# Designing a minibinder against a Clostridium argentinense helix-turn-helix family protein

A lysine stands on a loop beside a stretch of hydrophobic side chains, offering a binder both a positive charge and a hydrocarbon stem. It belongs to our target, a helix-turn-helix family protein from Clostridium argentinense.

Target sequence: MSQDFTYGEYIKRERKKRNWSLKLLAAKLDVSLTYLADVENNRRYAFPEEKLLLLAEIFGITSNIKEYNLYLDLAAETRNTVPLDVEKFMLKNRELILFIRKLANKQFISEEYVSEILKNIKF

Starting binder, 68 residues: MSEKEELRKEAKERIAKAKTPEEKIFAYLASINETIEAGGRTGDDEIDELIDGLINAVLDRIVALIRA

Folding the sequences together gives this model.
């Protein structure tokens, strides 16, 4: 699968596959036509969480794990940040953030330390 | 074989034995710790690139675990 397109290109392709006008999708998403056009043409970041998740539902991709992961990855790339699902997981598992910080600082990390984090993970 | 090459070989062997996502994380972590200690013993800044690669591998395994 090619991964050389942007979030904007992805949503434009998915809209066109369904034969939806820009106006129709903007109405479905409850955003201005200009805002949607800007996102599709890479003039704006991906939609914030509420509209990002709504658009995934509108495209019917949330049950296809690989497609949904790609969707979230592409959105995150527009802001040079972590995907939404990863972000939410880390917020539920604060010790994972501490572990990642130790990694980033190239600190010694015991197997016992990591084992406790993994044991207590909340999905 | 240089110390860097030996560390890479040992890391590769640990990772090859690891079967579960958790086992892979532990294999990468053991290799990170060993490489950090080698760098502290030798003062060889070239080992830093190897550490970065192992850290990225751990991060990839964490993302895979989140998405399992």
């Amino acid at each position: 699968m090619s991964q050389d397109f942007t979030y904007g290109e992805y949503i434009k392709r998915e809209r066109k596959k369904r034969n939806w006008s820009l106006k129709l999708l903007a109405a479905k998403l409850d955003v201005s036509l200009t805002y949607l056009a800007d996102v599709e043409n890479n003039r704006r970041y991906a939609f914030p969480e509420e509209k990002l998740l709504l658009l995934a539902e509108i495209f019917g991709i949330t049950s296809n794990i690989k497609e949904y992961n790609l969707y979230l990855d592409l959105a995150a790339e527009t802001r040079n940040t972590v995907p939404l699902d990863v972000e939410k997981f880390m917020l539920k598992n604060r010790e994972l953030i501490l572990f990642i910080r130790k990694l980033a600082n190239k600190q010694f990390i015991s197997e016992e330390y990591v084992s406790e984090i993994l044991k207590n993970i909340k999905f | 074989m240089s110390e860097k090459e030996e560390l890479r070989k040992e890391a590769k062997e640990r990772i090859a034995k690891a079967k579960t996502p958790e086992e892979k994380i532990f294999a990468y972590l053991a290799s990170i710790n060993e490489t950090i200690e080698a760098g502290g013993r030798t003062g060889d800044d070239e080992i830093d690139e190897l550490i970065d690669g192992l850290i990225n591998a751990v991060l990839d395994r964490i993302v895979a675990l989140i998405r399992a």

The lysine is the target's Lys106. The binder's second helix lies along target residues from Lys106 to Leu118, while its third runs from Lys106 past Leu103, Phe99 and Leu96 toward Asp73 and Asp85.

All structures and binding outcomes here are computational predictions, and none has been measured. Each round makes substitutions in the incumbent, the best binder so far, and is judged against it.

## Round 1: glutamate 22 to lysine, glycine 40 to lysine, aspartate 48 to asparagine

Together, these substitutions are expected to raise affinity for the target. On the second helix, Lys22 rests against the target's Leu118 as glutamate did, and position 40 still makes no lasting contact. On the third, Asn48 gives up a salt bridge and only grazes the target's Lys106.

All three changes make the binder more positive, but the contacts do not explain the gain. This variant becomes the incumbent.

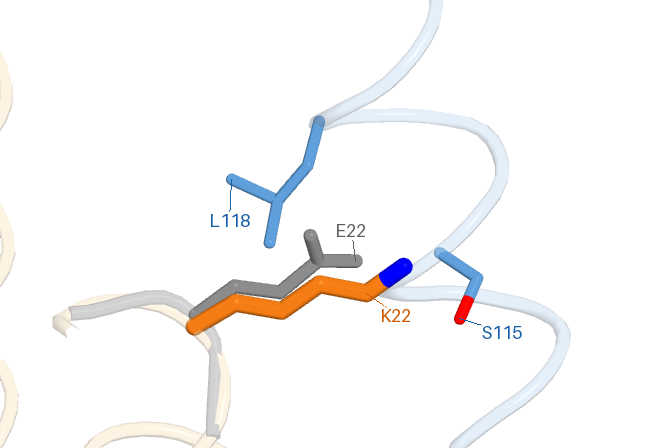
Glutamate 22 to lysine near the target's Ser115 and Leu118, with the old side chain gray, the new one orange and target residues blue. Each close-up shows one of several predicted models, with close polar atoms joined by dashes; some don't hold up in repeat predictions, and the text doesn't count them.

## Round 2: phenylalanine 26 to glycine

For the Gly26 variant, we'd expect weaker binding than the incumbent's. The second-helix ring covers the target's Glu111, Val114 and Ser115, whereas glycine merely brushes Glu111. The likely cost is lost packing, perhaps compounded by glycine's tendency to loosen helices. Phe26 stays.

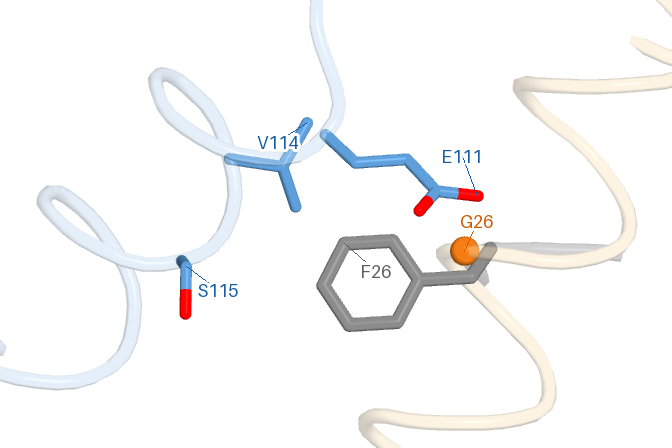
Phenylalanine 26 to glycine, with the target's Glu111, Val114 and Ser115.

## Round 3: arginine 67 to histidine

If we introduce His67, the prediction is much looser binding. Arg67, at the end of the third helix, lies against the target's Asn69 and forms salt bridges with Asp73 and Asp85. With histidine, the binder cannot be reliably placed. A shorter, mostly neutral side chain probably cannot serve both aspartates.

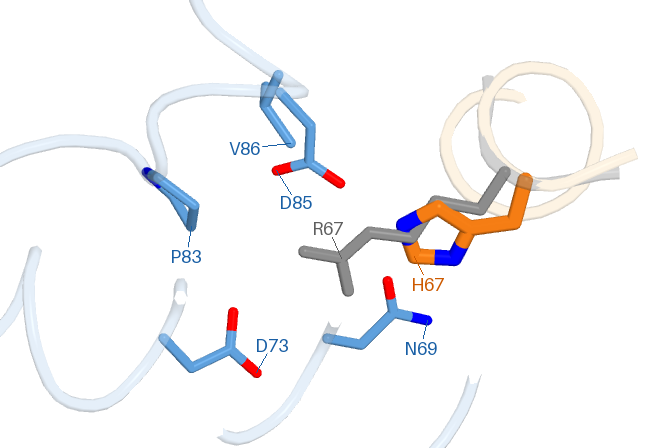
Arginine 67 to histidine, with the target's Asn69, Asp73 and Asp85.

## Round 4: arginine 67 to alanine

In this binder, Ala67 sharply reduces predicted binding, and no trustworthy complex emerges. Alanine suits a helix and is unlikely to clash, so the missing reach and charge toward the target's aspartates seem the better explanation. Arg67 stays.

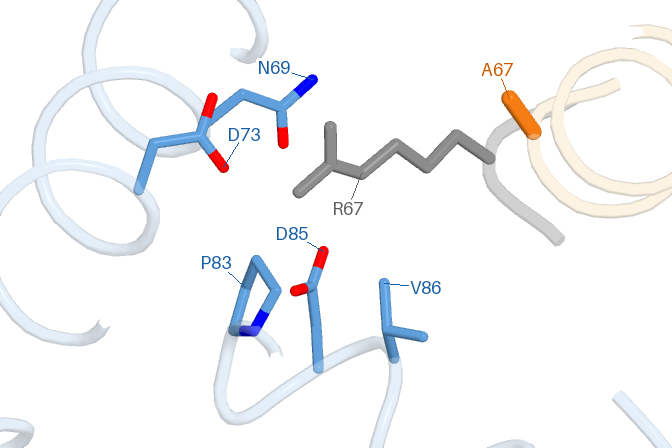
Arginine 67 to alanine, with the target's Asn69, Asp73 and Asp85.

## Round 5: leucine 29 to alanine, isoleucine 36 to valine, arginine 67 to glutamate

Computed affinity following these substitutions turns out far lower, and the binder's placement is uncertain. Two second-helix side chains shrink: Leu29, which touches the target's Phe99, Ile109 and Val114, and Ile36, which touches Lys106. Glu67 would also bring negative charge toward two aspartates. Losing arginine could suffice, so we learn little about the other positions.

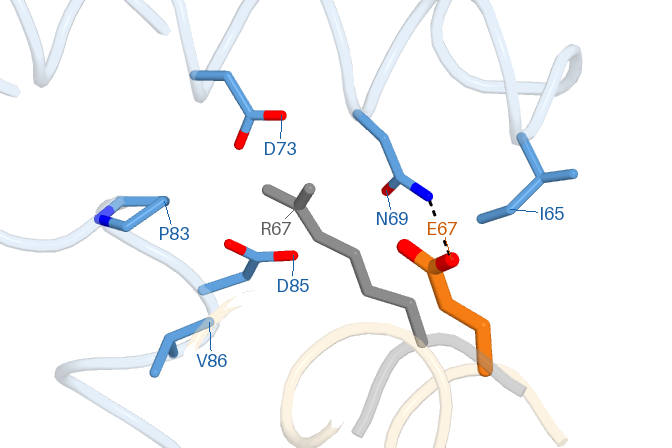
Arginine 67 to glutamate, with the target's Asn69, Asp73 and Asp85.

## Round 6: asparagine 48 to methionine, isoleucine 55 to phenylalanine, arginine 67 to threonine

This combination is expected to lower affinity greatly, and it yields no dependable binding geometry. Position 48 has little contact to lose, while Phe55 puts a bulky ring where isoleucine meets the target's Leu103. Threonine cannot form Arg67's salt bridges, which again could account for the result without help from the others.

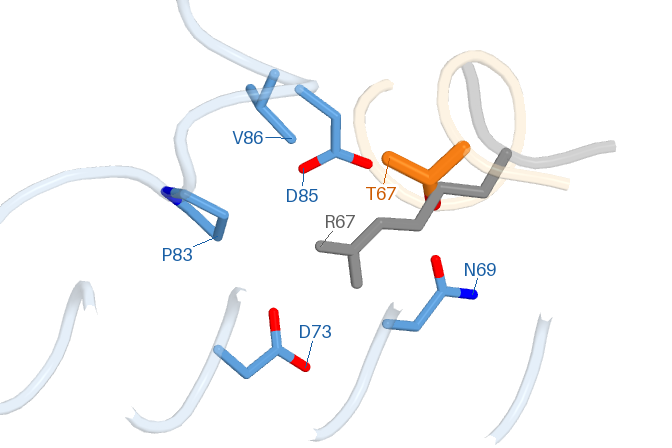
Arginine 67 to threonine, overlaid on the incumbent's pose, with the target's Asn69, Asp73 and Asp85.

## Round 7: isoleucine 62 to aspartate

For the Asp62 variant, we'd expect far weaker binding. Ile62, on the third helix, nestles against the target's Leu96 and Phe99, and the variant has no credible docked arrangement. Burying a carboxylate there would presumably strip away its water without supplying a polar partner.

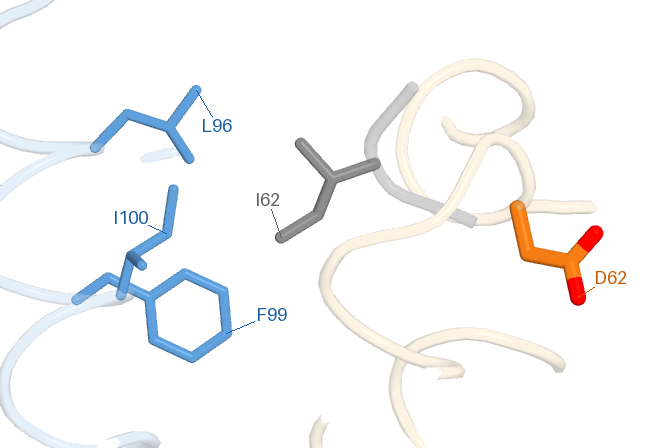
Isoleucine 62 to aspartate, overlaid on the incumbent's pose, with the target's Leu96, Phe99 and Ile100.

## Round 8: isoleucine 62 to proline

With Pro62, the forecast is much looser binding, again without a reliable pose. Proline lacks isoleucine's reach toward the target's Leu96 and Phe99, and it cannot donate the backbone hydrogen bond a helix needs. Both packing and helix shape may suffer, and Ile62 is retained.

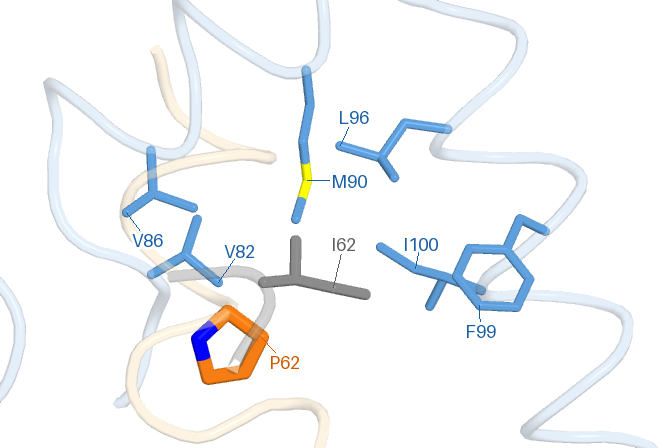
Isoleucine 62 to proline, overlaid on the incumbent's pose, with target residues including Leu96, Phe99 and Ile100.

## Round 9: asparagine 33 to phenylalanine, isoleucine 36 to tyrosine, leucine 65 to aspartate

These substitutions strongly reduce modelled binding and leave the complex poorly defined. Asn33, on the second helix, contacts the target's Phe108 and hydrogen-bonds to the backbone of Ile109, a bond phenylalanine's ring cannot make. Tyr36 adds bulk beside the target's Lys106, and Asp65 puts charge where leucine skims Leu118, Ile121 and Phe123. Any of the three could be responsible.

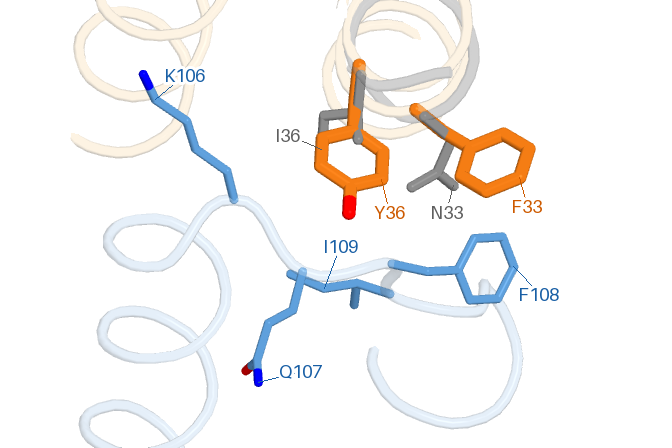
Isoleucine 36 to tyrosine and asparagine 33 to phenylalanine, overlaid on the incumbent's pose, with target residues Lys106 through Ile109.

## Round 10: asparagine 33 to leucine

Predicted affinity following the change to Leu33 turns out far lower, with no convincing placement of the binder. Leucine is close to asparagine in size but has no amide. This points to the hydrogen bond with the target's Ile109 backbone, which would help fix the helix against the loop. Asn33 stays.

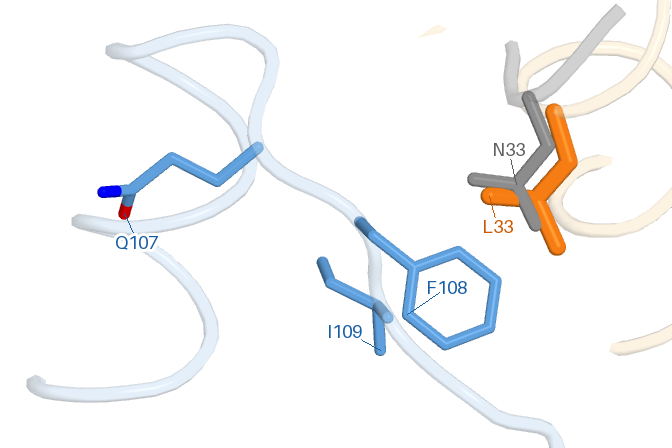
Asparagine 33 to leucine, with the target's Gln107, Phe108 and Ile109.

## Round 11: isoleucine 51 to leucine, isoleucine 55 to alanine, isoleucine 62 to valine

These third-helix substitutions are expected to lower affinity. Leu51 keeps contact with the target's Lys106 and Ala55 with Leu103, but Val62 loses Leu96 and scarcely reaches Phe99. The binder's Val58 and Leu59 pick up contacts with Phe99 and Leu103, respectively. Thinner packing at 55 and 62 is a plausible cause, though neither change is isolated.

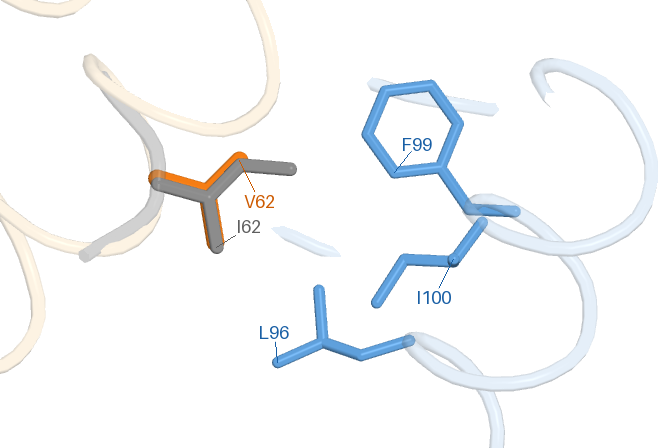
Isoleucine 62 to valine, with the target's Leu96, Phe99 and Ile100.

## Round 12: leucine 29 to methionine, isoleucine 55 to methionine, leucine 65 to isoleucine

For this variant, we'd expect weaker binding than the incumbent's. Met29 trades the target's Val114 for Leu103 while keeping Phe99 and Ile109. Met55 still meets Leu103, and Ile65 settles against Phe123. The contacts offer no clear reason for the decline, although ordering two flexible methionines may carry a cost.

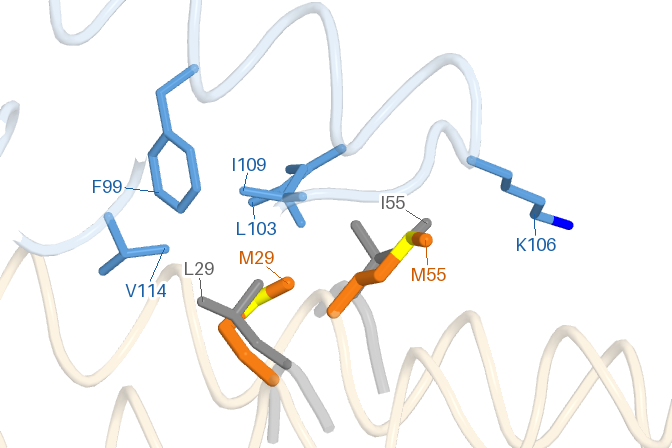
Leucine 29 to methionine and isoleucine 55 to methionine, with the target's Phe99, Leu103, Ile109 and Val114.

## Round 13: aspartate 52 to tyrosine

If we introduce Tyr52, the prediction is looser binding. Asp52, on the third helix, forms a salt bridge with the target's Lys106. Tyrosine lies against that lysine and hydrogen-bonds to it, but a neutral partner apparently does not replace the charge pair. Asp52 stays.

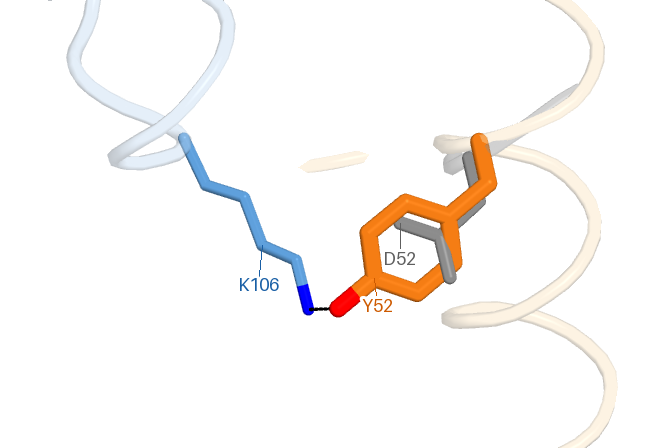
Aspartate 52 to tyrosine, with the target's Lys106.

## Round 14: isoleucine 25 to methionine, isoleucine 36 to glutamate, aspartate 52 to glutamine

This set reduces predicted binding. Met25, on the second helix, remains at the fringe near the target's Val114. Glu36 touches Lys106 without forming a salt bridge, and Gln52 has no persistent target contact. The binder's Phe26 also loses Ser115, while its Leu65 gains Ile121. Losing the charge pair at 52 fits the previous round, but the other changes may contribute.

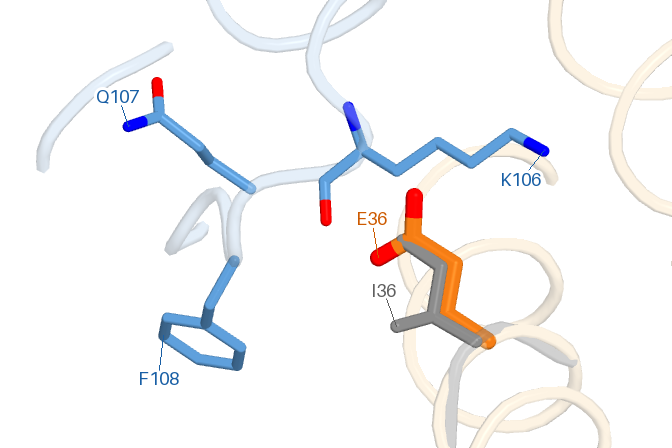
Isoleucine 36 to glutamate, with the target's Lys106, Gln107 and Phe108.

## Round 15: valine 63 to histidine

Modelled affinity following the change to His63 turns out far lower. Val63, on the third helix, sits against the target's Val86, which histidine hardly touches. The binder's Ile25 gains contact with Leu118 and its Arg67 presses closer to Asp85, without compensating. A larger, polar ring probably fits this hydrophobic spot badly, and Val63 remains.

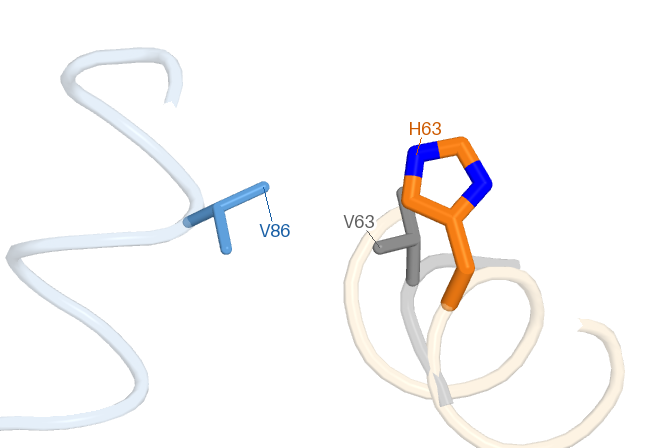
Valine 63 to histidine, with the target's Val86.

## Round 16: isoleucine 36 to leucine

Leu36 in the binder is expected to raise affinity. Both isomers lie against the target's Lys106, and the binder's Leu29 now also touches Glu111. Leucine favors helices more than isoleucine does and may fit the lysine's stem better, though the contacts barely distinguish them. Leu36 joins the incumbent.

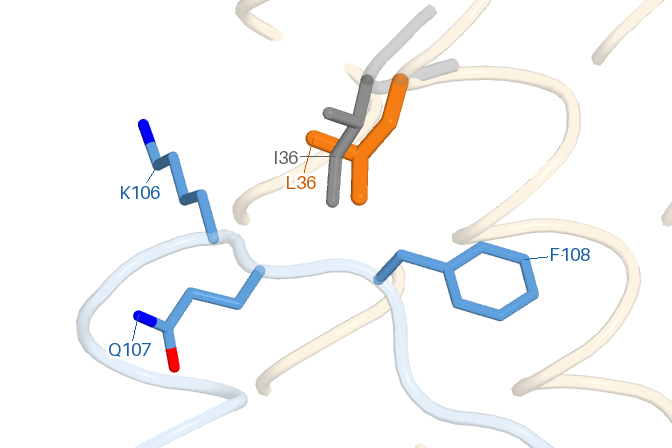
Isoleucine 36 to leucine, with the target's Lys106, Gln107 and Phe108.

## Round 17: leucine 29 to valine

For the Val29 variant, we'd expect stronger binding than the incumbent's. Leucine here touches the target's Ile109, Glu111 and Val114, and valine exchanges Glu111 for Phe99. The binder's Ile25 also gains Phe99 and Leu118, and its Leu65 gains Phe123. A more compact side chain may let the neighboring hydrophobic surfaces close together. Val29 is adopted.

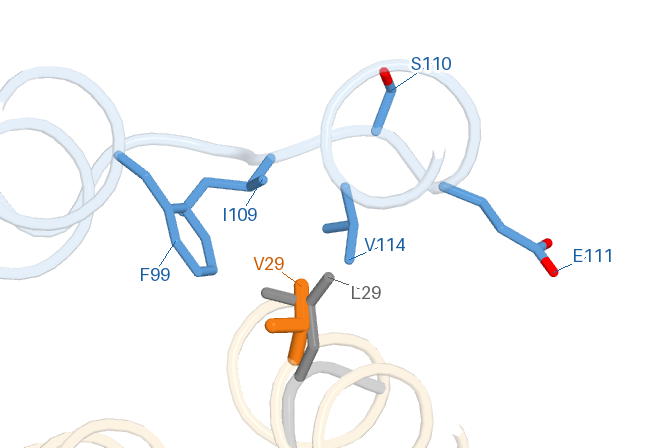
Leucine 29 to valine, with the target's Phe99, Ile109, Glu111 and Val114.

## What this target wants from a binder

The best design comes from round 17 and carries Lys22, Val29, Leu36, Lys40 and Asn48. It is predicted to bind far better than the starting design, with a confidently modelled interface.

Final binder: MSEKEELRKEAKERIAKAKTPKEKIFAYVASINETLEAGKRTGDDEINELIDGLINAVLDRIVALIRA

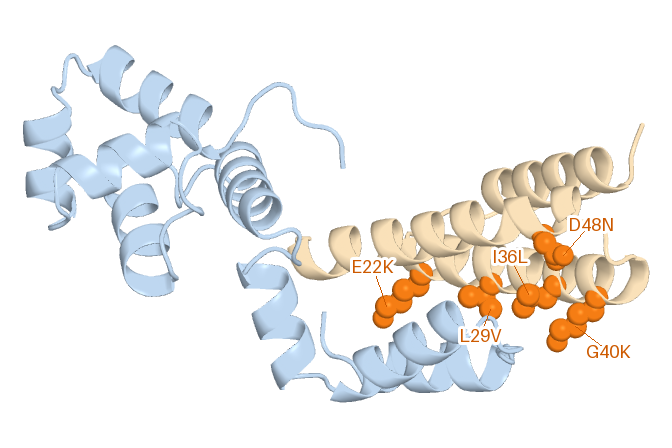
The final complex, with the target pale blue, the binder pale orange and side chains that differ from the start as orange spheres.

The predictions favor three polar anchors on the binder: Arg67 for the target's Asp73 and Asp85, Asn33 for the backbone of Ile109, and Asp52 for Lys106. The first two appear the most sensitive. A second acid for Lys106, at position 48, seems dispensable, though it was removed only alongside other changes.

Around these anchors, the predictions favor hydrophobic side chains of well-matched size. On the second helix, that means an aromatic Phe26 over the target's Val114, a compact Val29 among Phe99, Ile109 and Val114, and Leu36 beside Lys106. On the third, it means Ile62 against the target's Leu96 and Phe99, and Val63 against Val86.

They argue against removing the anchors' charges or hydrogen bonds, stripping the ring from position 26, placing charge or proline at 62, and putting a bulky polar group at 63.